The binder covers a patch of its target, a HicB-like antitoxin domain from Planctomycetia, that takes in a long loop near the N-terminus, two strands and one side of a helix. The binder is a 63-residue minibinder.

Target sequence: MSIIEERKGEEVQPTSVEWTALSDLSNPPKFTYECRIYLLREDDGRYSAWLADLPGIASHGSTLNRAVENIKEAFIGALSVYQTRGSEVPWLARPEEKPTDALERWILVDA

Starting binder: MEVLIRELSPDVVRVRLRLDNGDTYIFEYDFELGTHPYTSATPPRPAPAQNVAQVVEALRRRR

Predicted complex (target, then binder):
Amino acid sequence: MSIIEERKGEEVQPTSVEWTALSDLSNPPKFTYECRIYLLREDDGRYSAWLADLPGIASHGSTLNRAVENIKEAFIGALSVYQTRGSEVPWLARPEEKPTDALERWILVDA
Amino acid sequence: MEVLIRELSPDVVRVRLRLDNGDTYIFEYDFELGTHPYTSATPPRPAPAQNVAQVVEALRRRR
Repeated sequence: MSIIEERKGEEVQPTSVEWTALSDLSNPPKFTYECRIYLLREDDGRYSAWLADLPGIASHGSTLNRAVENIKEAFIGALSVYQTRGSEVPWLARPEEKPTDALERWILVDA
Repeated sequence: MEVLIRELSPDVVRVRLRLDNGDTYIFEYDFELGTHPYTSATPPRPAPAQNVAQVVEALRRRR
């Protein structure tokens, strides 16, 4: 079973597709974080998400999108606690071990 | 910074991000999920969040 997604891409002729320069870059929101998450499809078909680099932050959802949105909200909640205490986010020195069946993804979180 | 993109599908854009210090990253931003797996990073760590956020905002405006 494919854990998260399955994509059998056809061999298009991508060598003819050129890179395009991206311009009009703007300033991002002041409190943007990049989080590494693990995503796992559970036996009952629901999805679990948790931060790889910060213990105790997890979520789930009936769809992958819901699980991703829920983990963002959980992280924002944790940030508010750290900010109230005047503490830095206690990022782990090493990420939690990823289960073989879990997918690793990066997300942006605007606080 | 220098940002090059290549559209892989309607919802997925491959991004090549090069910072002024020479650090270089390739990731694929997925608009449906809001996630971006890295396929290359030099040095082997994620790009700074602010730079990724700048790219993602520009991608959103382009759509």

At the outset, the binder's first strand pairs with the target loop at T20 and L22, and its fourth strand pairs with target W106. Its helix lies across target L22, P28 and L108. All structures and binding changes here are computed, not measured. Each trial makes swaps in the reference, the best design so far.

Trial 1: What does V3M/T35A/A49E/R62Q do to the starting binder?

Result: The modelled interaction gets much weaker, and no reliable pose emerges. In the reference, binder V3 pairs with target L22, T35 rests on target R105 and I107, and A49 meets target Y33 and E34. A glutamate at 49 might repel E34, but any of the swaps could be responsible.

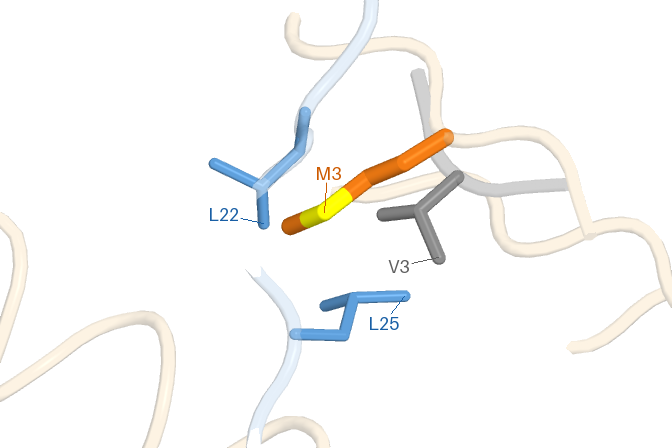
V3M overlaid on the reference pose near target L22 and L25, with the old side chain gray, the new one orange and target residues blue. These views use one predicted model apiece and draw its polar contacts as dashes; the text follows the consensus of the predictions, so the two can differ.

Trial 2: How does R14A/Y25W/E32D/T42N fare?

Result: It outperforms the reference in silico by a wide margin and replaces it. Binder A14 still touches target W19, and D32 keeps the backbone hydrogen bond to target N65. Positions 25 and 42 make no lasting target contact, and binder I5 stops packing on target T20. These contacts leave the gain unexplained.

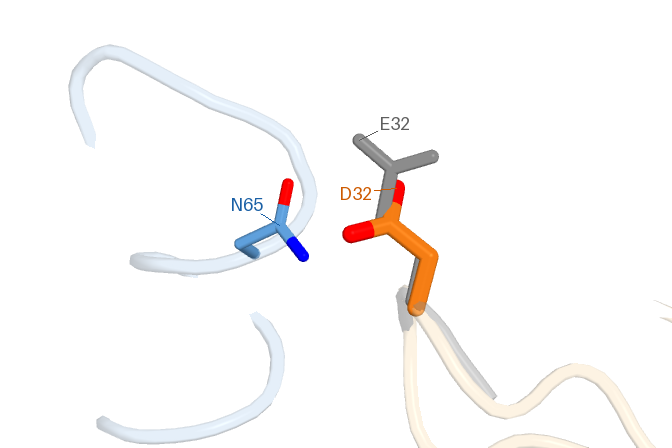
E32D beside target N65.

Trial 3: What happens with L4F/Y38F, in the first and fourth strands?

Result: The pair is predicted to impair binding severely. Binder F4 keeps target W19 and A21 and adds T20. F38 still lies on target W106 but lacks the hydroxyl that bonded to target E34. That lost bond is a plausible cause, though the bulkier F4 may contribute.

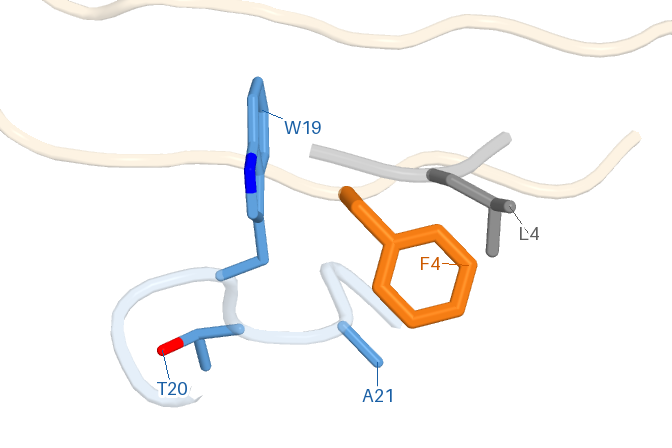
L4F with target W19, T20 and A21.

Trial 4: And R6E/L59F, in the first strand and helix?

Result: The variant badly underperforms in silico. Binder R6 had bonded to the backbone of target V17 and lain against W19, while L59 touched target L22. Neither replacement holds a contact. The binder shifts, and its first strand loses backbone bonds to target T20 and L22. Glutamate cannot donate arginine's hydrogen bond, which may be part of the problem.

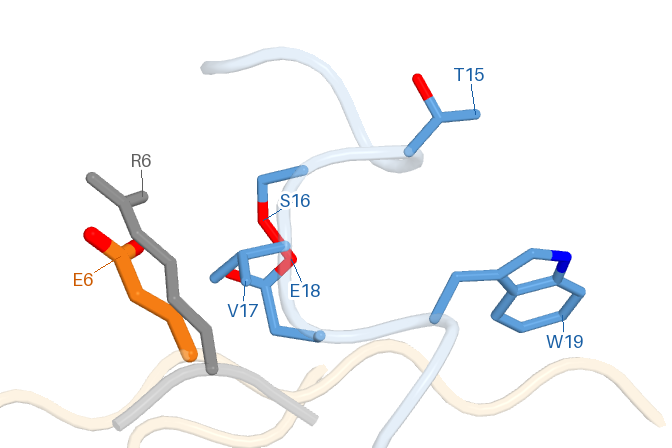
R6E beside the target stretch from T15 to W19.

Trial 5: What comes of I5V/A14M/Q54E/L59V?

Result: Predicted binding falls sharply, with no dependable pose. The swaps shorten binder I5 and L59, both on target L22, and enlarge A14 beside target W19. Glutamate at 54 also lacks the amide that bonded to the backbone of target S26. Their effects cannot be separated.

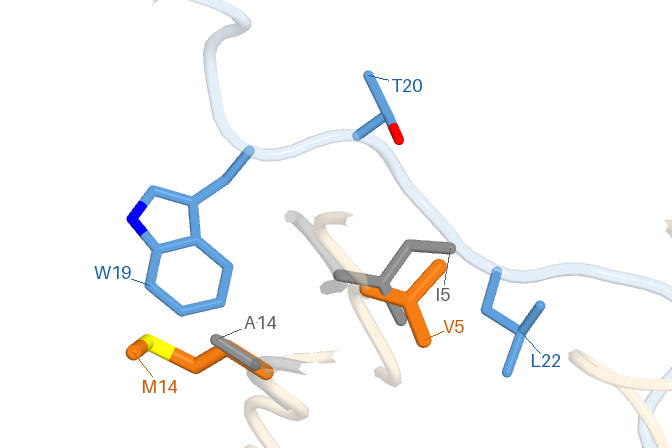
I5V and A14M overlaid on the reference pose near target W19, T20 and L22.

Trial 6: What about two tryptophans in the helix, A53W/L59W?

Result: The modelled interaction becomes far weaker, and the binder's placement is uncertain. Binder A53 had sat against target P29 and T32, and L59 against target L22. One or both sites may lack room for so large a ring.

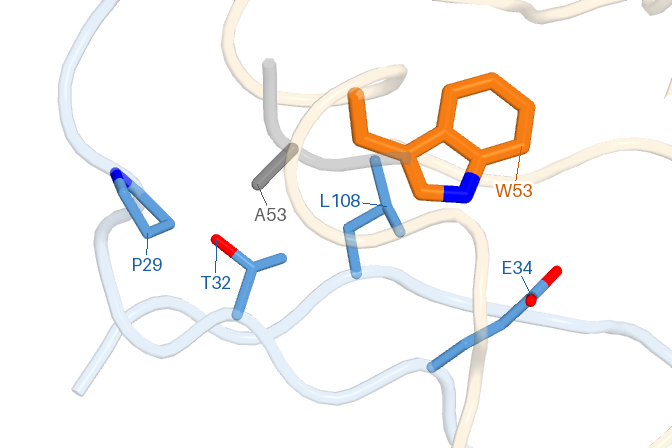
A53W among target P29, T32, E34 and L108.

Trial 7: How does L33P/T35Q, where a loop enters the fourth strand, compare?

Result: It underperforms heavily in silico, yielding no convincing complex. Binder L33 had covered target L64 and N65, and T35 had nestled against target V68, R105 and I107. Proline restricts the backbone and glutamine is longer than threonine, so either could upset the fit.

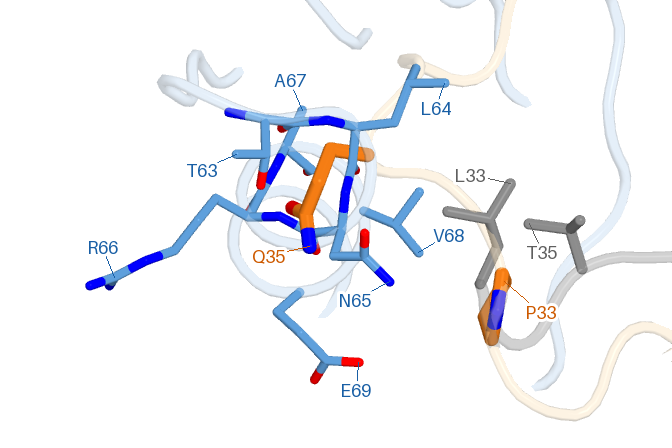
T35Q and L33P overlaid on the reference pose near target L64, N65 and V68.

Trial 8: What is the effect of L4V/Q54I/A58K/R61Y?

Result: These swaps are predicted to impair binding greatly, and the pose is unresolved. Binder L4 shrinks where it met target W19 and A21, isoleucine cannot make Q54's bond to target S26, and lysine adds bulk where A58 faced target L22 and L25. Binder R61 only grazed the target. No single culprit stands out.

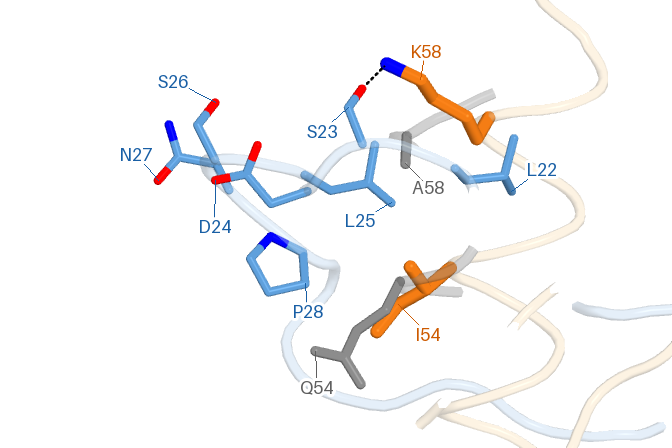
A58K and Q54I along the target loop from L22 to P28.

Trial 9: What does T35V do alone?

Result: The modelled interaction gets much weaker, leaving no trustworthy pose. Valine nearly matches threonine in shape but has a methyl in place of the hydroxyl. That suggests the hydroxyl matters where binder T35 meets target V68, R105 and I107, although no hydrogen bond to the target is apparent.

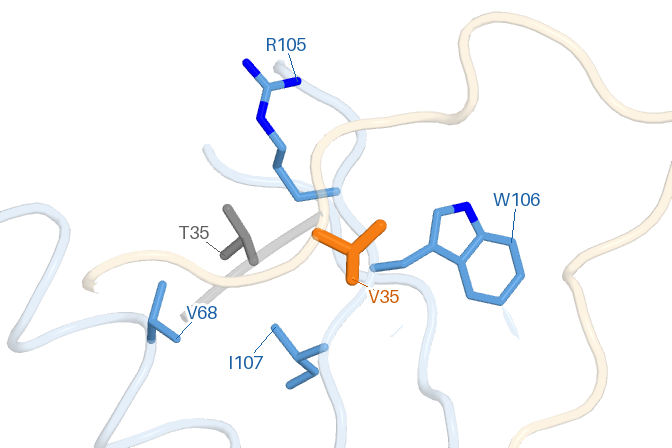
T35V overlaid on the reference pose near target V68, R105, W106 and I107.

Trial 10: Where does R6Q/E28L lead?

Result: It falls far below the reference in silico, without a credible pose. Binder E28 had no stable target contact, whereas R6 engaged target V17 and W19. Together with trial 4, this hints that arginine's reach or charge is useful, though neither trial isolates it.

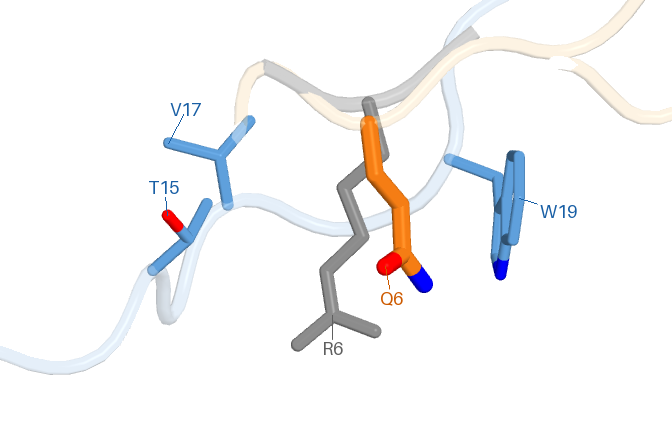
R6Q overlaid on the reference pose near target T15, V17 and W19.

Trial 11: How about R16K/A41M, in the second and fourth strands?

Result: The pair is predicted to improve binding and becomes the reference. Binder K16 lies against target W19 as arginine did, while M41 brushes target W106, which alanine did not reach. Both offer flexible carbon chains to a tryptophan ring, and either could account for the gain.

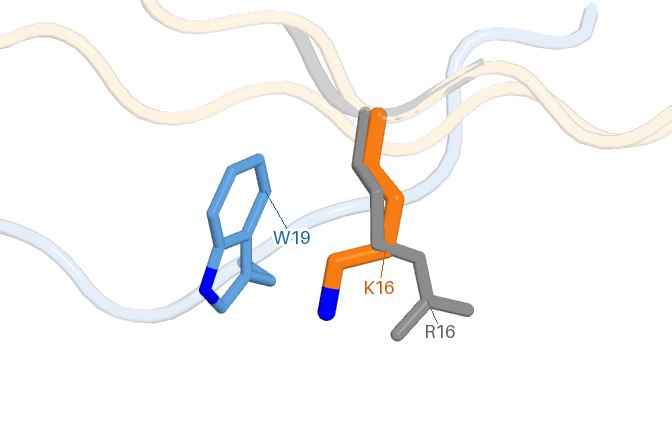
R16K beside target W19.

Trial 12: What follows from V55Y in the helix?

Result: The modelled interaction weakens drastically, and no clear pose remains. Binder V55 only skimmed target L22 and L25. Tyrosine may crowd that loop or disturb the binder's own packing, so a light contact need not mean spare room.

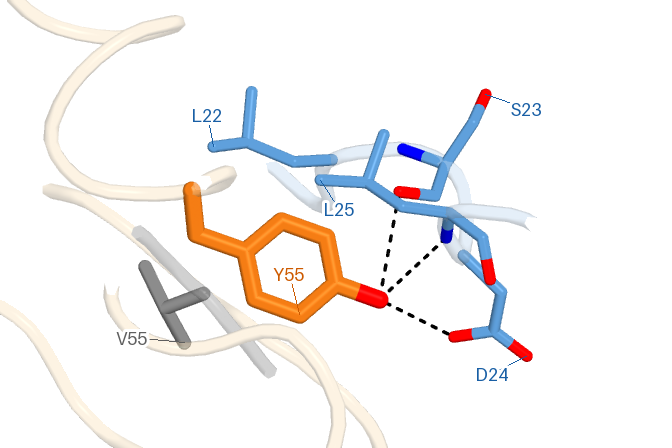
V55Y near target L22, S23, D24 and L25.

Trial 13: What about A47M, in the loop before the helix?

Result: It underperforms substantially in silico. Methionine, like alanine, just grazes target E34, but binder H36 no longer packs against that glutamate. The longer side chain may unsettle this region, though the visible change is small for such a loss.

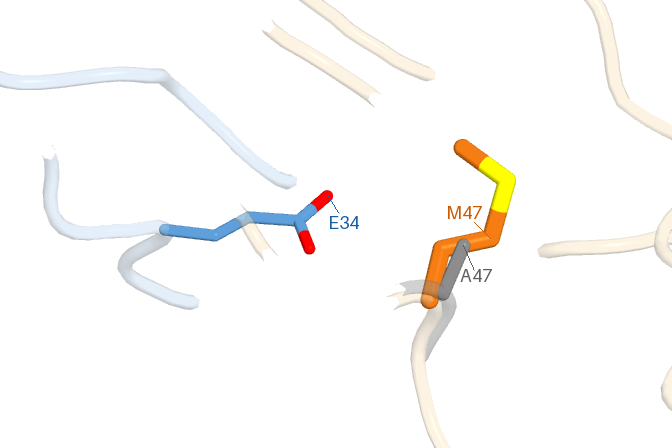
A47M near target E34.

Trial 14: How does P37R in the fourth strand fare?

Result: The modelled interaction gets stronger, and this variant takes over as the reference. Binder R37 packs on target R105 as proline did, now bringing two positive charges close, and binder H36 loses touch with target I107. The contacts do not explain the gain. Removing proline may let the strand adopt a better shape.

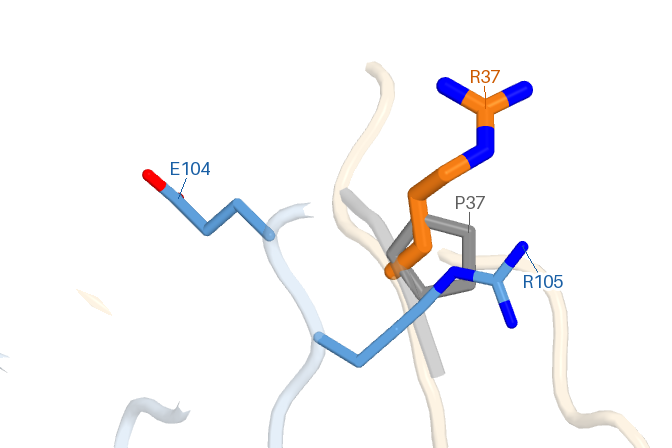
P37R beside target E104 and R105.

Trial 15: What does the helix pair V56I/L59A do?

Result: Predicted binding is about the same, so the reference stays. Binder I56 and A59 only brush target L108 and L22, respectively, and V3 loses target L25. Meanwhile binder L33 gains target V68, and R62 bonds to target T20 and the A21 backbone, perhaps offsetting the looser packing.

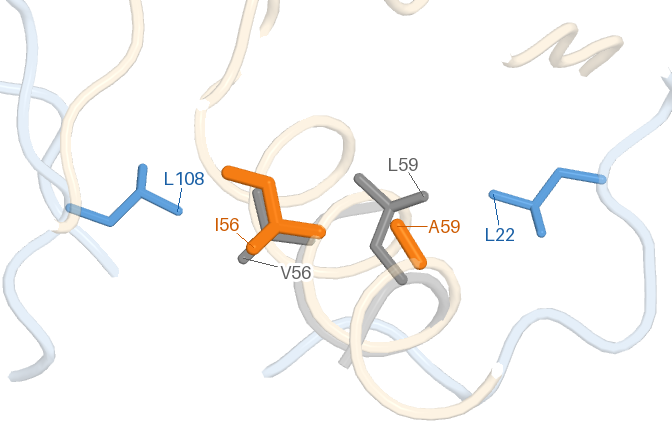
V56I and L59A with target L22 and L108.

Trial 16: And V56A by itself?

Result: It performs on a par with the reference in silico and is not kept. Binder A56 hardly reaches target L108, suggesting that valine's closer contact contributes little.

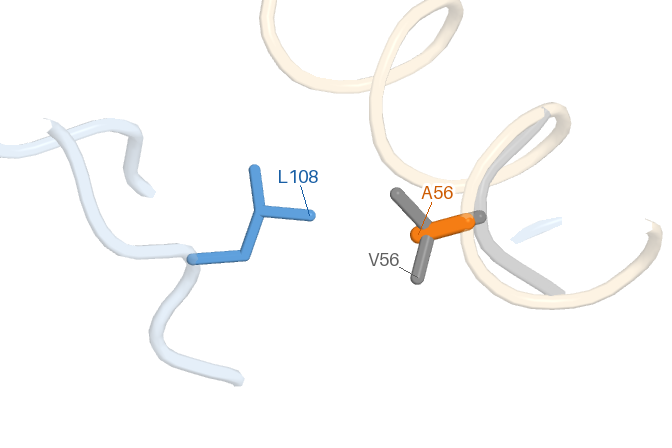
V56A near target L108.

Trial 17: What happens with the loop swap D32N?

Result: The modelled interaction is essentially unchanged, and D32 stays. This binder position bonds to target N65 through its own backbone, which may be why removing the side chain's charge matters little.

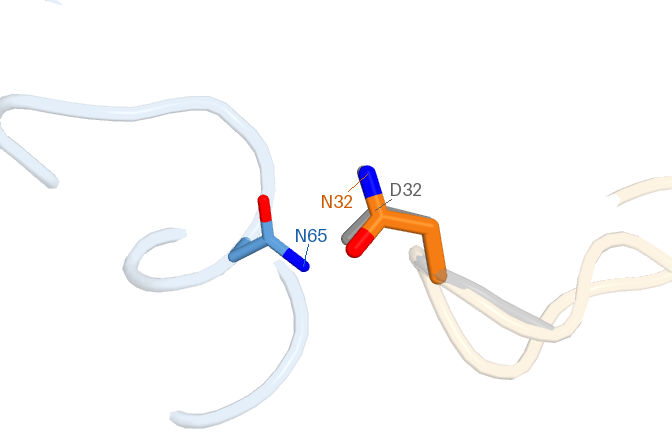
D32N beside target N65.

Trial 18: How does L4G/E7T/L33F/T35V compare?

Result: It is predicted to impair binding sharply, with no settled pose. Glycine removes the binder side chain that met target W19 and A21, and phenylalanine adds bulk by target L64 and N65. Binder E7 scarcely touched target V17. T35V was damaging alone and could suffice here.

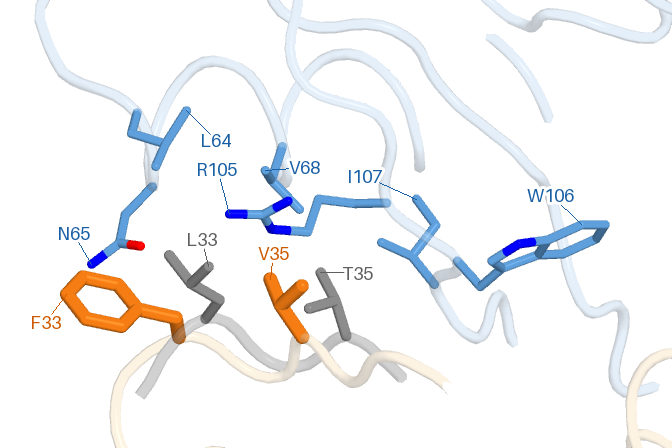
T35V and L33F near target L64, N65, V68, R105 and I107.

Trial 19: What comes of V3I/E7D/P48I/A58K?

Result: The variant underperforms in silico and is set aside. Binder I3 preserves valine's contacts with target L22 and L25, I48 still grazes target E34, and K58 extends to target D24 and L25. However, binder positions 6 and 7 lose target V17, and A49 loses target T32. Those losses may outweigh the additions.

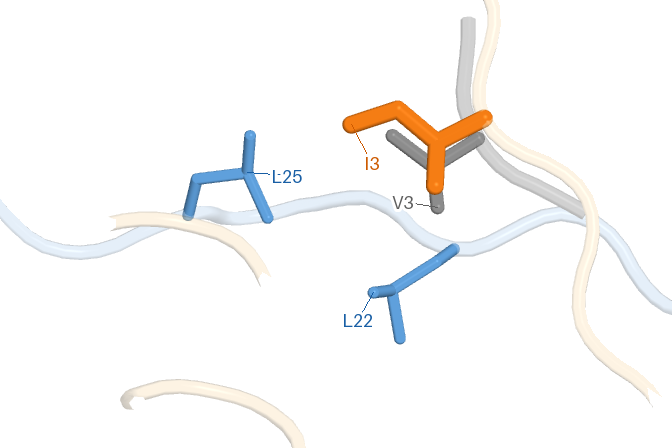
V3I with target L22 and L25.

The best design is the one from trial 14, carrying R14A/R16K/Y25W/E32D/P37R/A41M/T42N. It far outperforms the starting binder in silico, with a confidently predicted interface.

Final binder: MEVLIRELSPDVVAVKLRLDNGDTWIFEYDFDLGTHRYTSMNPPRPAPAQNVAQVVEALRRRR

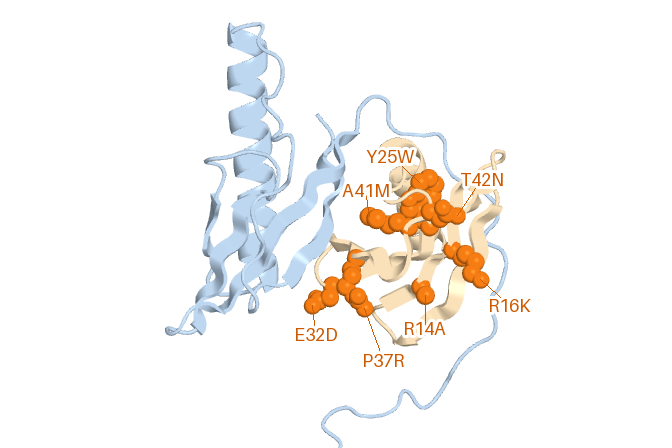
The final complex, with the target pale blue, the binder pale orange and side chains that differ from the start shown as orange spheres.

The predictions favor a binder that pairs backbones with the target in two places: binder V3 and I5 with target L22 and T20, and binder H36 with target W106. At the first, hydrophobic V3, L4 and I5 cover target W19, A21 and L22, while R6, A14 and K16 also meet W19. At the second, the model favors threonine at binder position 35 and arginine over proline at 37. Binder H36 and Y38 supply hydrogen bonds to target E34 that appear worth preserving.

Along the binder's helix, modest side chains seem to suit target L22, P29 and L108. Position 56 tolerates alanine, and loop position 32 accepts aspartate or asparagine. The clearest swaps to avoid, each predicted to be costly alone, are T35V, A47M and V55Y. Replacing binder L4 or R6, or putting aromatic rings at 53 or 59, also looks risky, though that evidence comes only from combined swaps.